Shaping a nanobody against CbpM from Legionella geestiana

A protein surface that mixes hydrophobic and charged side chains poses a double problem: a binder must shield the greasy parts from water without burying charges that have no partner. The site considered here, on the putative chaperone-modulator protein CbpM of Legionella geestiana, is such a surface, built from both loops and helices.

Target sequence: MKDEQNTLTGEQYFSLTLTEVCGSFGVTNSVILEMVEEGIVNAGTGQASEWVFDAIAITRIRTALHLHRDLGVNWAGAALALELLEELRIMRRQMSNPG

Starting nanobody: QVQLVETGGGSVQAGDSLTLSCAASERIPGVLVVGWYRQVPGKEREPVAALFIQIDLTNYADSVEGRFTISRDNAKNTMYLRMSSLKPEDTAVYYCAALARRSLRGAETYWGQGTQVTVSS

Computed backbone of the complex, before any changes:
């Protein structure tokens, strides 16, 4: 990540650029662009070279890739599954810590 | 509430090593990323190292890559920053931070109070 200008908000301290995300997951830019188009992650406004992905976005990308690669789910289905999985995770935490 | 407490800061000479620790007062549920930042007086706080928990991915600032290592010990609710080959330019106040999911869409960042690292020539 050399010579790229990062415009950061408070939560962007823990973020990756598009290039870093692609390198970390072994995917092309087009895969991440499809995820953004399907609402799996929000990349913000502006050009792709300026996008940053926070920890929540990175977690969603990983899960979507597993659904797509391992279960053959298309990106729209992965988006739906992500919303349901997040609801289940919250419900399971509440059942374990009902306070 | 959960508190993060940094320890291990101090004064060392260039070329030395130093390990910072960041202990949480209790386990933080839903942690997504932990990391270290530093701030030199008169400059903006900058990221140093991050560990993205769910994908076991580390990310480092270019200026510290190859010299610093972030790690954690879940049993002790503690994370570490091992700093090797320290340079005078690494002199700063170092802050640990943790980002945790609080709800379906909400997250909260926990910050430590900072520990001073001073590297002399």
């Amino acid at each position: 990540m050399k010579d790229e200008q990062n415009t950061l908000t408070g939560e962007q301290y823990f973020s990756l650029t598009l290039t870093e995300v692609c390198g970390s997951f072994g995917v092309t830019n087009s895969v991440i662009l499809e995820m953004v188009e399907e609402g799996i992650v929000n990349a913000g406004t502006g050009q792709a070279s300026e996008w940053v992905f926070d920890a929540i976005a990175i977690t969603r990308i990983r899960t979507a890739l597993h659904l797509h690669r391992d279960l053959g789910v298309n990106w729209a289905g992965a988006a739906l599954a992500l919303e349901l999985l997040e609801e289940l995770r919250i419900m399971r935490r509440q059942m374990s810590n009902p306070g | 509430q959960v508190q993060l407490v940094e320890t291990g800061g101090g004064s060392v000479q260039a070329g030395d090593s130093l390990t910072l620790s960041c202990a949480a007062s209790e386990r933080i549920p839903g942690v997504l990323v932990v990391g270290w930042y530093r701030q030199v007086p008169g400059k903006e706080r900058e990221p140093v190292a991050a560990l993205f928990i769910q994908i076991d991915l580390t990310n480092y600032a270019d200026s510290v890559e190859g010299r610093f290592t972030i790690s954690r010990d879940n049993a002790k609710n503690t994370m570490y920053l091992r700093m090797s080959s320290l340079k005078p330019e690494d002199t700063a106040v170092y802050y640990c931070a943790a980002l945790a999911r609080r709800s379906l869409r909400g997250a909260e960042t926990y910050w430590g109070q900072g520990t001073q690292v001073t590297v002399s020539s």

All structures were computed, and every statement about binding rests on the predicted quality of the interface, with no support from experiment. Residues are numbered sequentially along each chain, not by an antibody scheme.

At the start, the binder's CDR2 loop lay against target Phe14, Leu16 and Ile58, its framework touched target Tyr13, and its CDR3 reached target Glu86. Each step edited the current lead, meaning the best design up to that point.

1. G35F/S103D was predicted to weaken binding, and the starting design remained the current lead. Binder Gly35 in CDR1 had only grazed target Phe14, while Ser103 in CDR3 had no stable partner. The variant could not be placed reliably on the target. A ring may have crowded the space left by glycine, or the new negative charge may have been unwelcome, but the two effects were not separated.

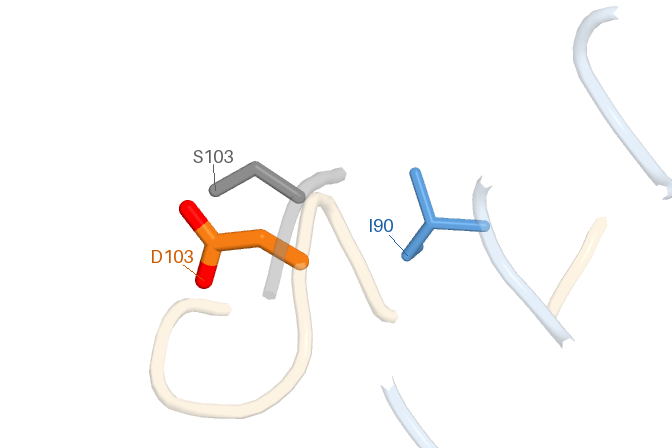
S103D near target Ile90, overlaid on the earlier pose, with the old side chain gray, the new one orange and the target blue. Each close-up shows one of several predicted models, with close polar atoms joined by dashes; a bond that most other predictions lack is treated as absent in the text.

2. With F52A/S103Y, predicted affinity fell, and the pair was dropped. Binder Phe52 in CDR2 had rested against target Phe14, Ser15, Leu16, Ala55 and Ile58. Alanine cannot span that much surface, which offers a plausible explanation, although the variant's binding geometry was uncertain and the bulky tyrosine may have contributed.

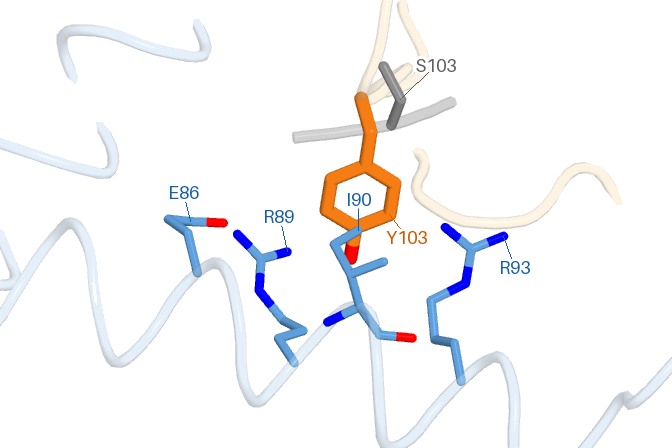
S103Y overlaid on the earlier pose, with target Glu86, Arg89, Ile90 and Arg93.

3. A97L/G106T, both in CDR3, was predicted to strengthen binding and became the current lead. Binder Ala97 had touched target Phe14, and the longer leucine reached Tyr13 as well, probably covering the aromatic rings more fully. Binder Thr106 brushed target Ile56, where glycine had made no lasting contact. The pose also shifted: binder Ser103 and the backbone of Leu104 formed hydrogen bonds to target Glu86, Leu104 met target Leu85, and binder Leu99 left target Phe14. This step alone could not divide the credit.

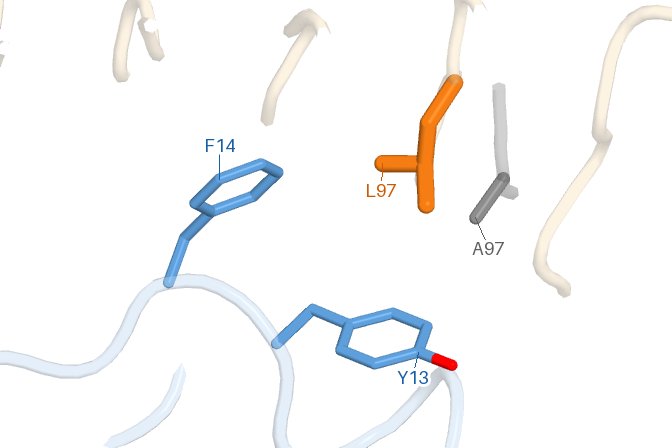
A97L beside target Tyr13 and Phe14.

4. R105M left predicted binding about the same and was not kept. In CDR3, binder Arg105 had formed a salt bridge with target Glu83 while lying against the similarly charged target Arg60. Methionine stayed against Arg60 and also touched target Glu86. Removing the charge gave up both an attraction and a repulsion, which may have roughly cancelled.

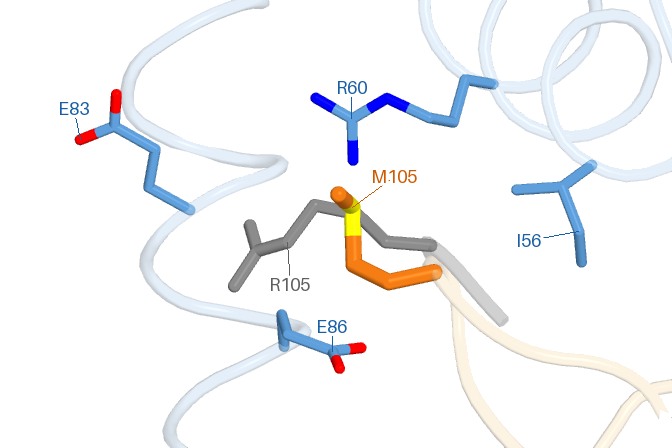
R105M among target Ile56, Arg60, Glu83 and Glu86.

5. Predicted binding was far weaker after V33T/I55S, so the current lead stood. Binder Val33 in CDR1 had contacted target Phe14, and binder Ile55 in CDR2 had nestled against target Phe25 and Ile58. No dependable pose emerged for the variant. Both edits put hydroxyl groups where hydrocarbon had met hydrocarbon, and burying a hydroxyl without a partner is costly, so either could have been responsible.

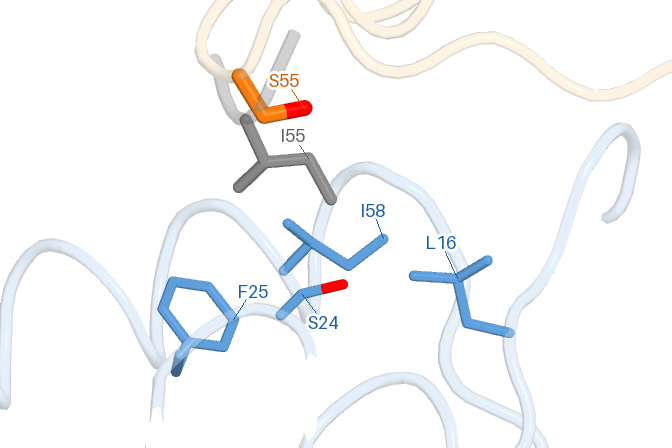
I55S overlaid on the earlier pose, with target Leu16, Ser24, Phe25 and Ile58.

6. F52G/S103T made predicted affinity fall sharply and was discarded. Glycine removed the binder ring that had covered target Phe14, Leu16 and Ile58. Threonine kept a hydroxyl like the one binder Ser103 had offered target Glu86, but the complex was too uncertain to show whether that hydrogen bond survived. Together with step 2, this suggested a need for bulk at position 52, though both steps also changed position 103.

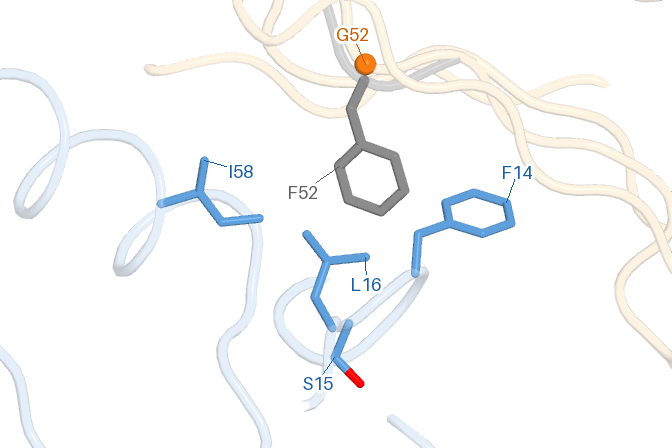
F52G overlaid on the earlier pose, with target Phe14, Ser15, Leu16 and Ile58.

7. A50L was predicted to weaken binding and was set aside. The methyl group of binder Ala50 in CDR2 had sat against target Phe14, and with leucine the nanobody found no convincing placement. Since this edit came alone, the likely lesson was one of space: a hydrophobic side chain helps only where it fits.

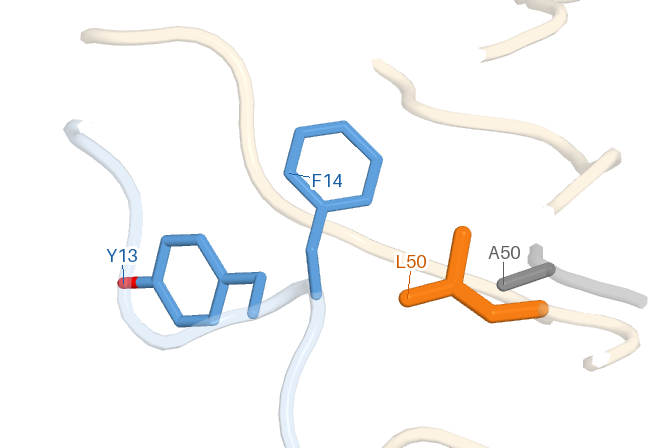
A50L beside target Tyr13 and Phe14.

8. With A50I/R105N, predicted binding was much weaker, and neither edit went forward. Isoleucine put a branched side chain where binder Ala50 had met target Phe14, while asparagine removed the charge that had paired with target Glu83. The new contacts could not be established. Crowding at position 50 seemed the likelier cause, given steps 4 and 7, but asparagine was not tested alone.

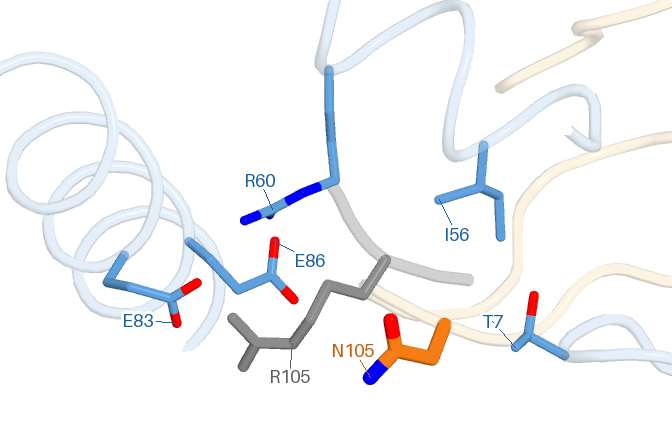
R105N with target Ile56, Arg60, Glu83 and Glu86.

9. S103N made little difference to predicted affinity, and the current lead kept its serine. The hydrogen bond from binder Ser103 to target Glu86 gave way to glancing contacts with target Ile56, Glu86, Arg89 and Arg93. That bond was apparently dispensable, perhaps because water can satisfy such polar groups nearly as well.

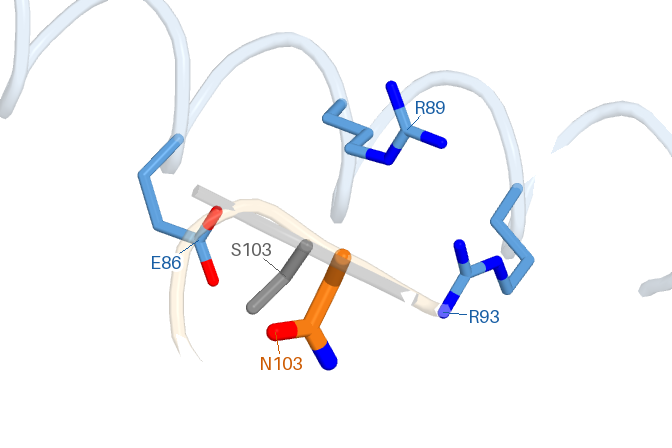
S103N near target Glu86, Arg89 and Arg93.

10. After L32G/A50S, predicted binding was essentially unchanged, and the pair was not adopted. Binder Leu32 in CDR1 had leaned on target Ala55 and Ile56, whereas glycine only skimmed target Phe14. Binder position 50 traded its contact with Phe14 for a hydrogen bond to the backbone of target Ser24. The nanobody sat in a different pose, so the tie said little about how these edits would suit the previous arrangement.

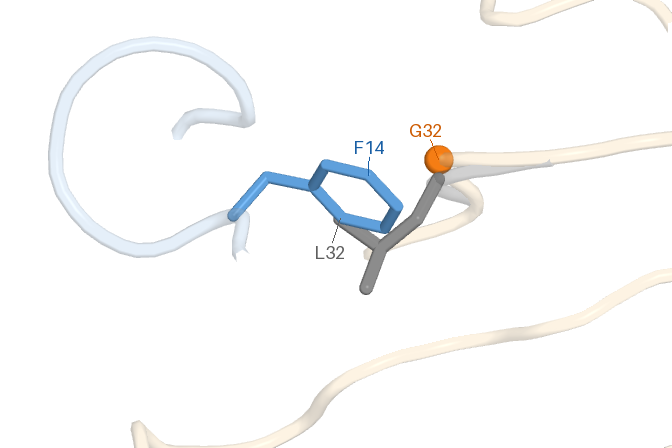
L32G near target Phe14, with the old binder overlaid on the new pose.

11. F52W was predicted to strengthen binding greatly and became the current lead. Binder Trp52 retained the contacts with target Phe14, Leu16 and Ile58, added Ser15, Asp54 and Ala55, and formed a hydrogen bond to the backbone of target Tyr13. The larger indole probably filled this surface better, consistent with the losses when alanine or glycine stood here. Elsewhere, binder Leu104 gained a backbone hydrogen bond to target Arg60 but stopped packing against Glu86. Binder Arg101 moved clear of the like charge of target Arg89, and binder Leu32 left target Ile56.

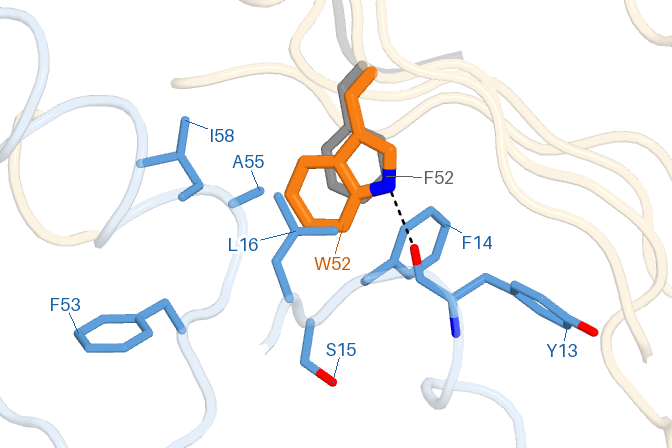
F52W with target Tyr13, Phe14, Ser15, Leu16, Phe53, Ala55 and Ile58.

12. Under A50I/S103G, predicted affinity fell steeply, and the current lead was retained. Binder position 50 touched target Tyr13 both before and after, while glycine lost the hydrogen bond to target Glu86 and the contact with Arg89. Binder Leu104 also lost its backbone bond to target Arg60, and binder Arg101 again approached target Arg89. Bulk at position 50, a more flexible CDR3, or both may have unsettled the interface.

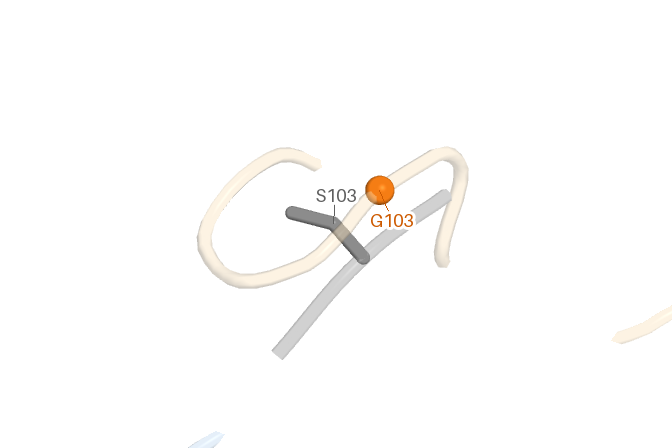
S103G with the old binder overlaid on the new pose and no target residue near enough to draw.

13. T106N left predicted affinity roughly level, so threonine stayed. Both side chains at this CDR3 position made only marginal contact with target Ile56. Exchanging one small polar residue for another presumably mattered little where so little surface was shared.

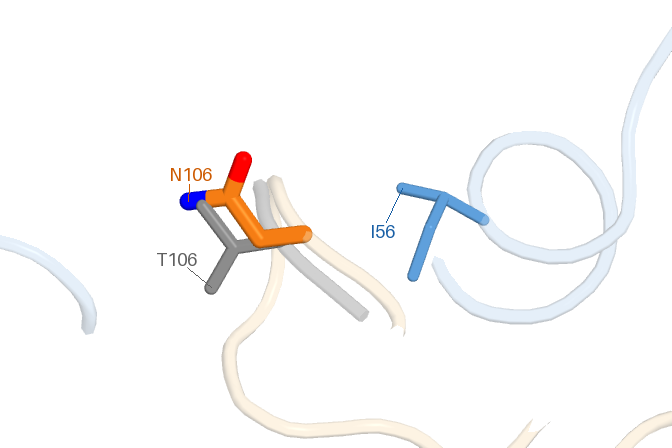
T106N near target Ile56.

14. L97A was predicted to weaken binding, and leucine was kept. Binder Leu97 had lain against target Phe14, whereas alanine made no persistent contact. This reversal isolated one of the edits from step 3 and supported the inference that leucine's longer reach was useful.

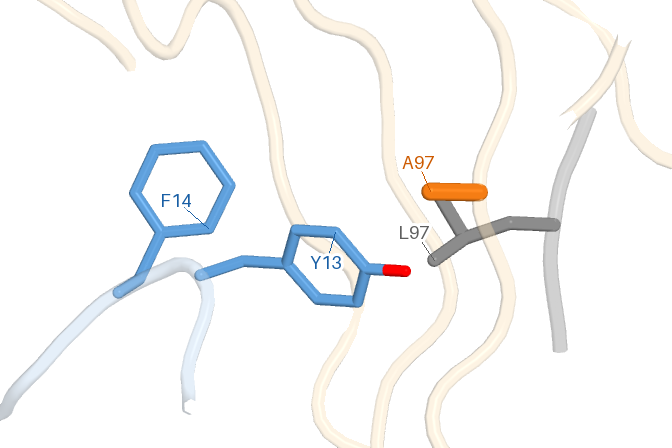
L97A beside target Tyr13 and Phe14.

15. With L32I/L57F, predicted affinity rose, and the variant became the current lead. Binder Ile32 touched target Ala55 just as leucine had. In CDR2, binder Phe57 kept the contact with target Leu16 and extended to Glu20 and Ser24. New hydrogen bonds joined the backbone of binder Gln54 to target Arg62, and binder Asn59 to the backbone of target Ser15, while binder Leu99 met target Ala55. The broader ring was the more obvious explanation, but neither edit was tried alone.

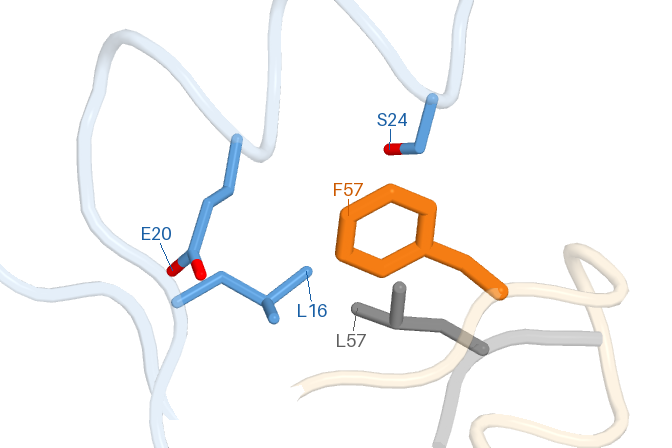
L57F with target Leu16, Glu20 and Ser24.

16. R101G produced no clear change in predicted binding and was not carried forward. Binder Arg101 in CDR3 had touched target Thr59, and glycine found no regular partner, while binder Arg102 came near the like charge of target Arg93. The contacts did not explain why these changes cost so little.

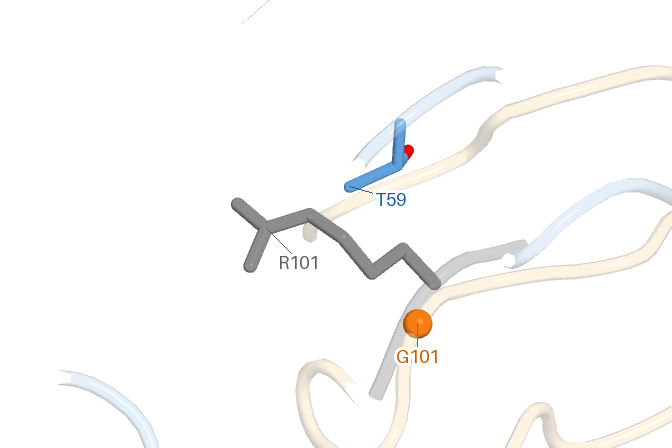
R101G near target Thr59.

The best design overall came from step 15. It carried L32I/F52W/L57F/A97L/G106T, had a confidently modelled interface, and was predicted to bind far more strongly than the starting nanobody.

Final sequence: QVQLVETGGGSVQAGDSLTLSCAASERIPGVIVVGWYRQVPGKEREPVAALWIQIDFTNYADSVEGRFTISRDNAKNTMYLRMSSLKPEDTAVYYCLALARRSLRTAETYWGQGTQVTVSS

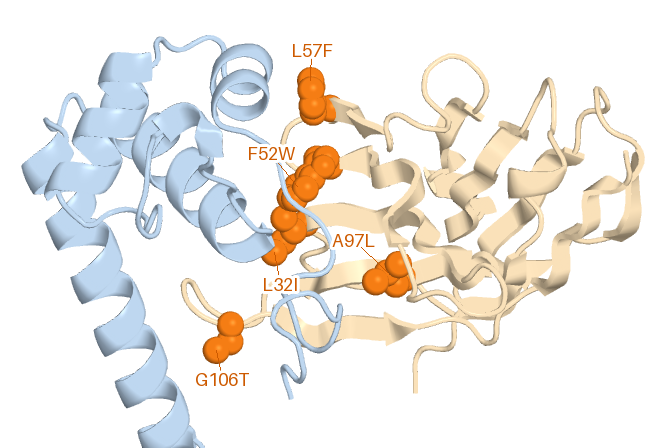
The whole final complex, with the target pale blue, the binder pale orange and side chains that differ from the start as orange spheres.

For this target, the predictions favor close hydrophobic coverage of its Tyr13, Phe14 and Leu16 and the neighbouring Ala55 and Ile58. On the binder, the clearest preferences are tryptophan at 52 and leucine over alanine at 97. Paired edits also point, less firmly, to an aromatic ring at 57 and nonpolar side chains at 33 and 55. Binder framework residues Tyr37 and Trp111 help cover target Tyr13, though neither was varied.

Around this core, the favored design makes polar contacts through binder Gln54 and Asn59, and through CDR3 positions 103 to 105, which face target Arg60, Glu83 and Glu86. Side-chain identity appears less critical in this part of CDR3, since positions 101, 103, 105 and 106 each accepted a single substitution with little predicted change. The predictions favor keeping binder position 50 small, and they argue against leucine or isoleucine there, against shrinking 52 or 97, and against making 33 and 55 polar together.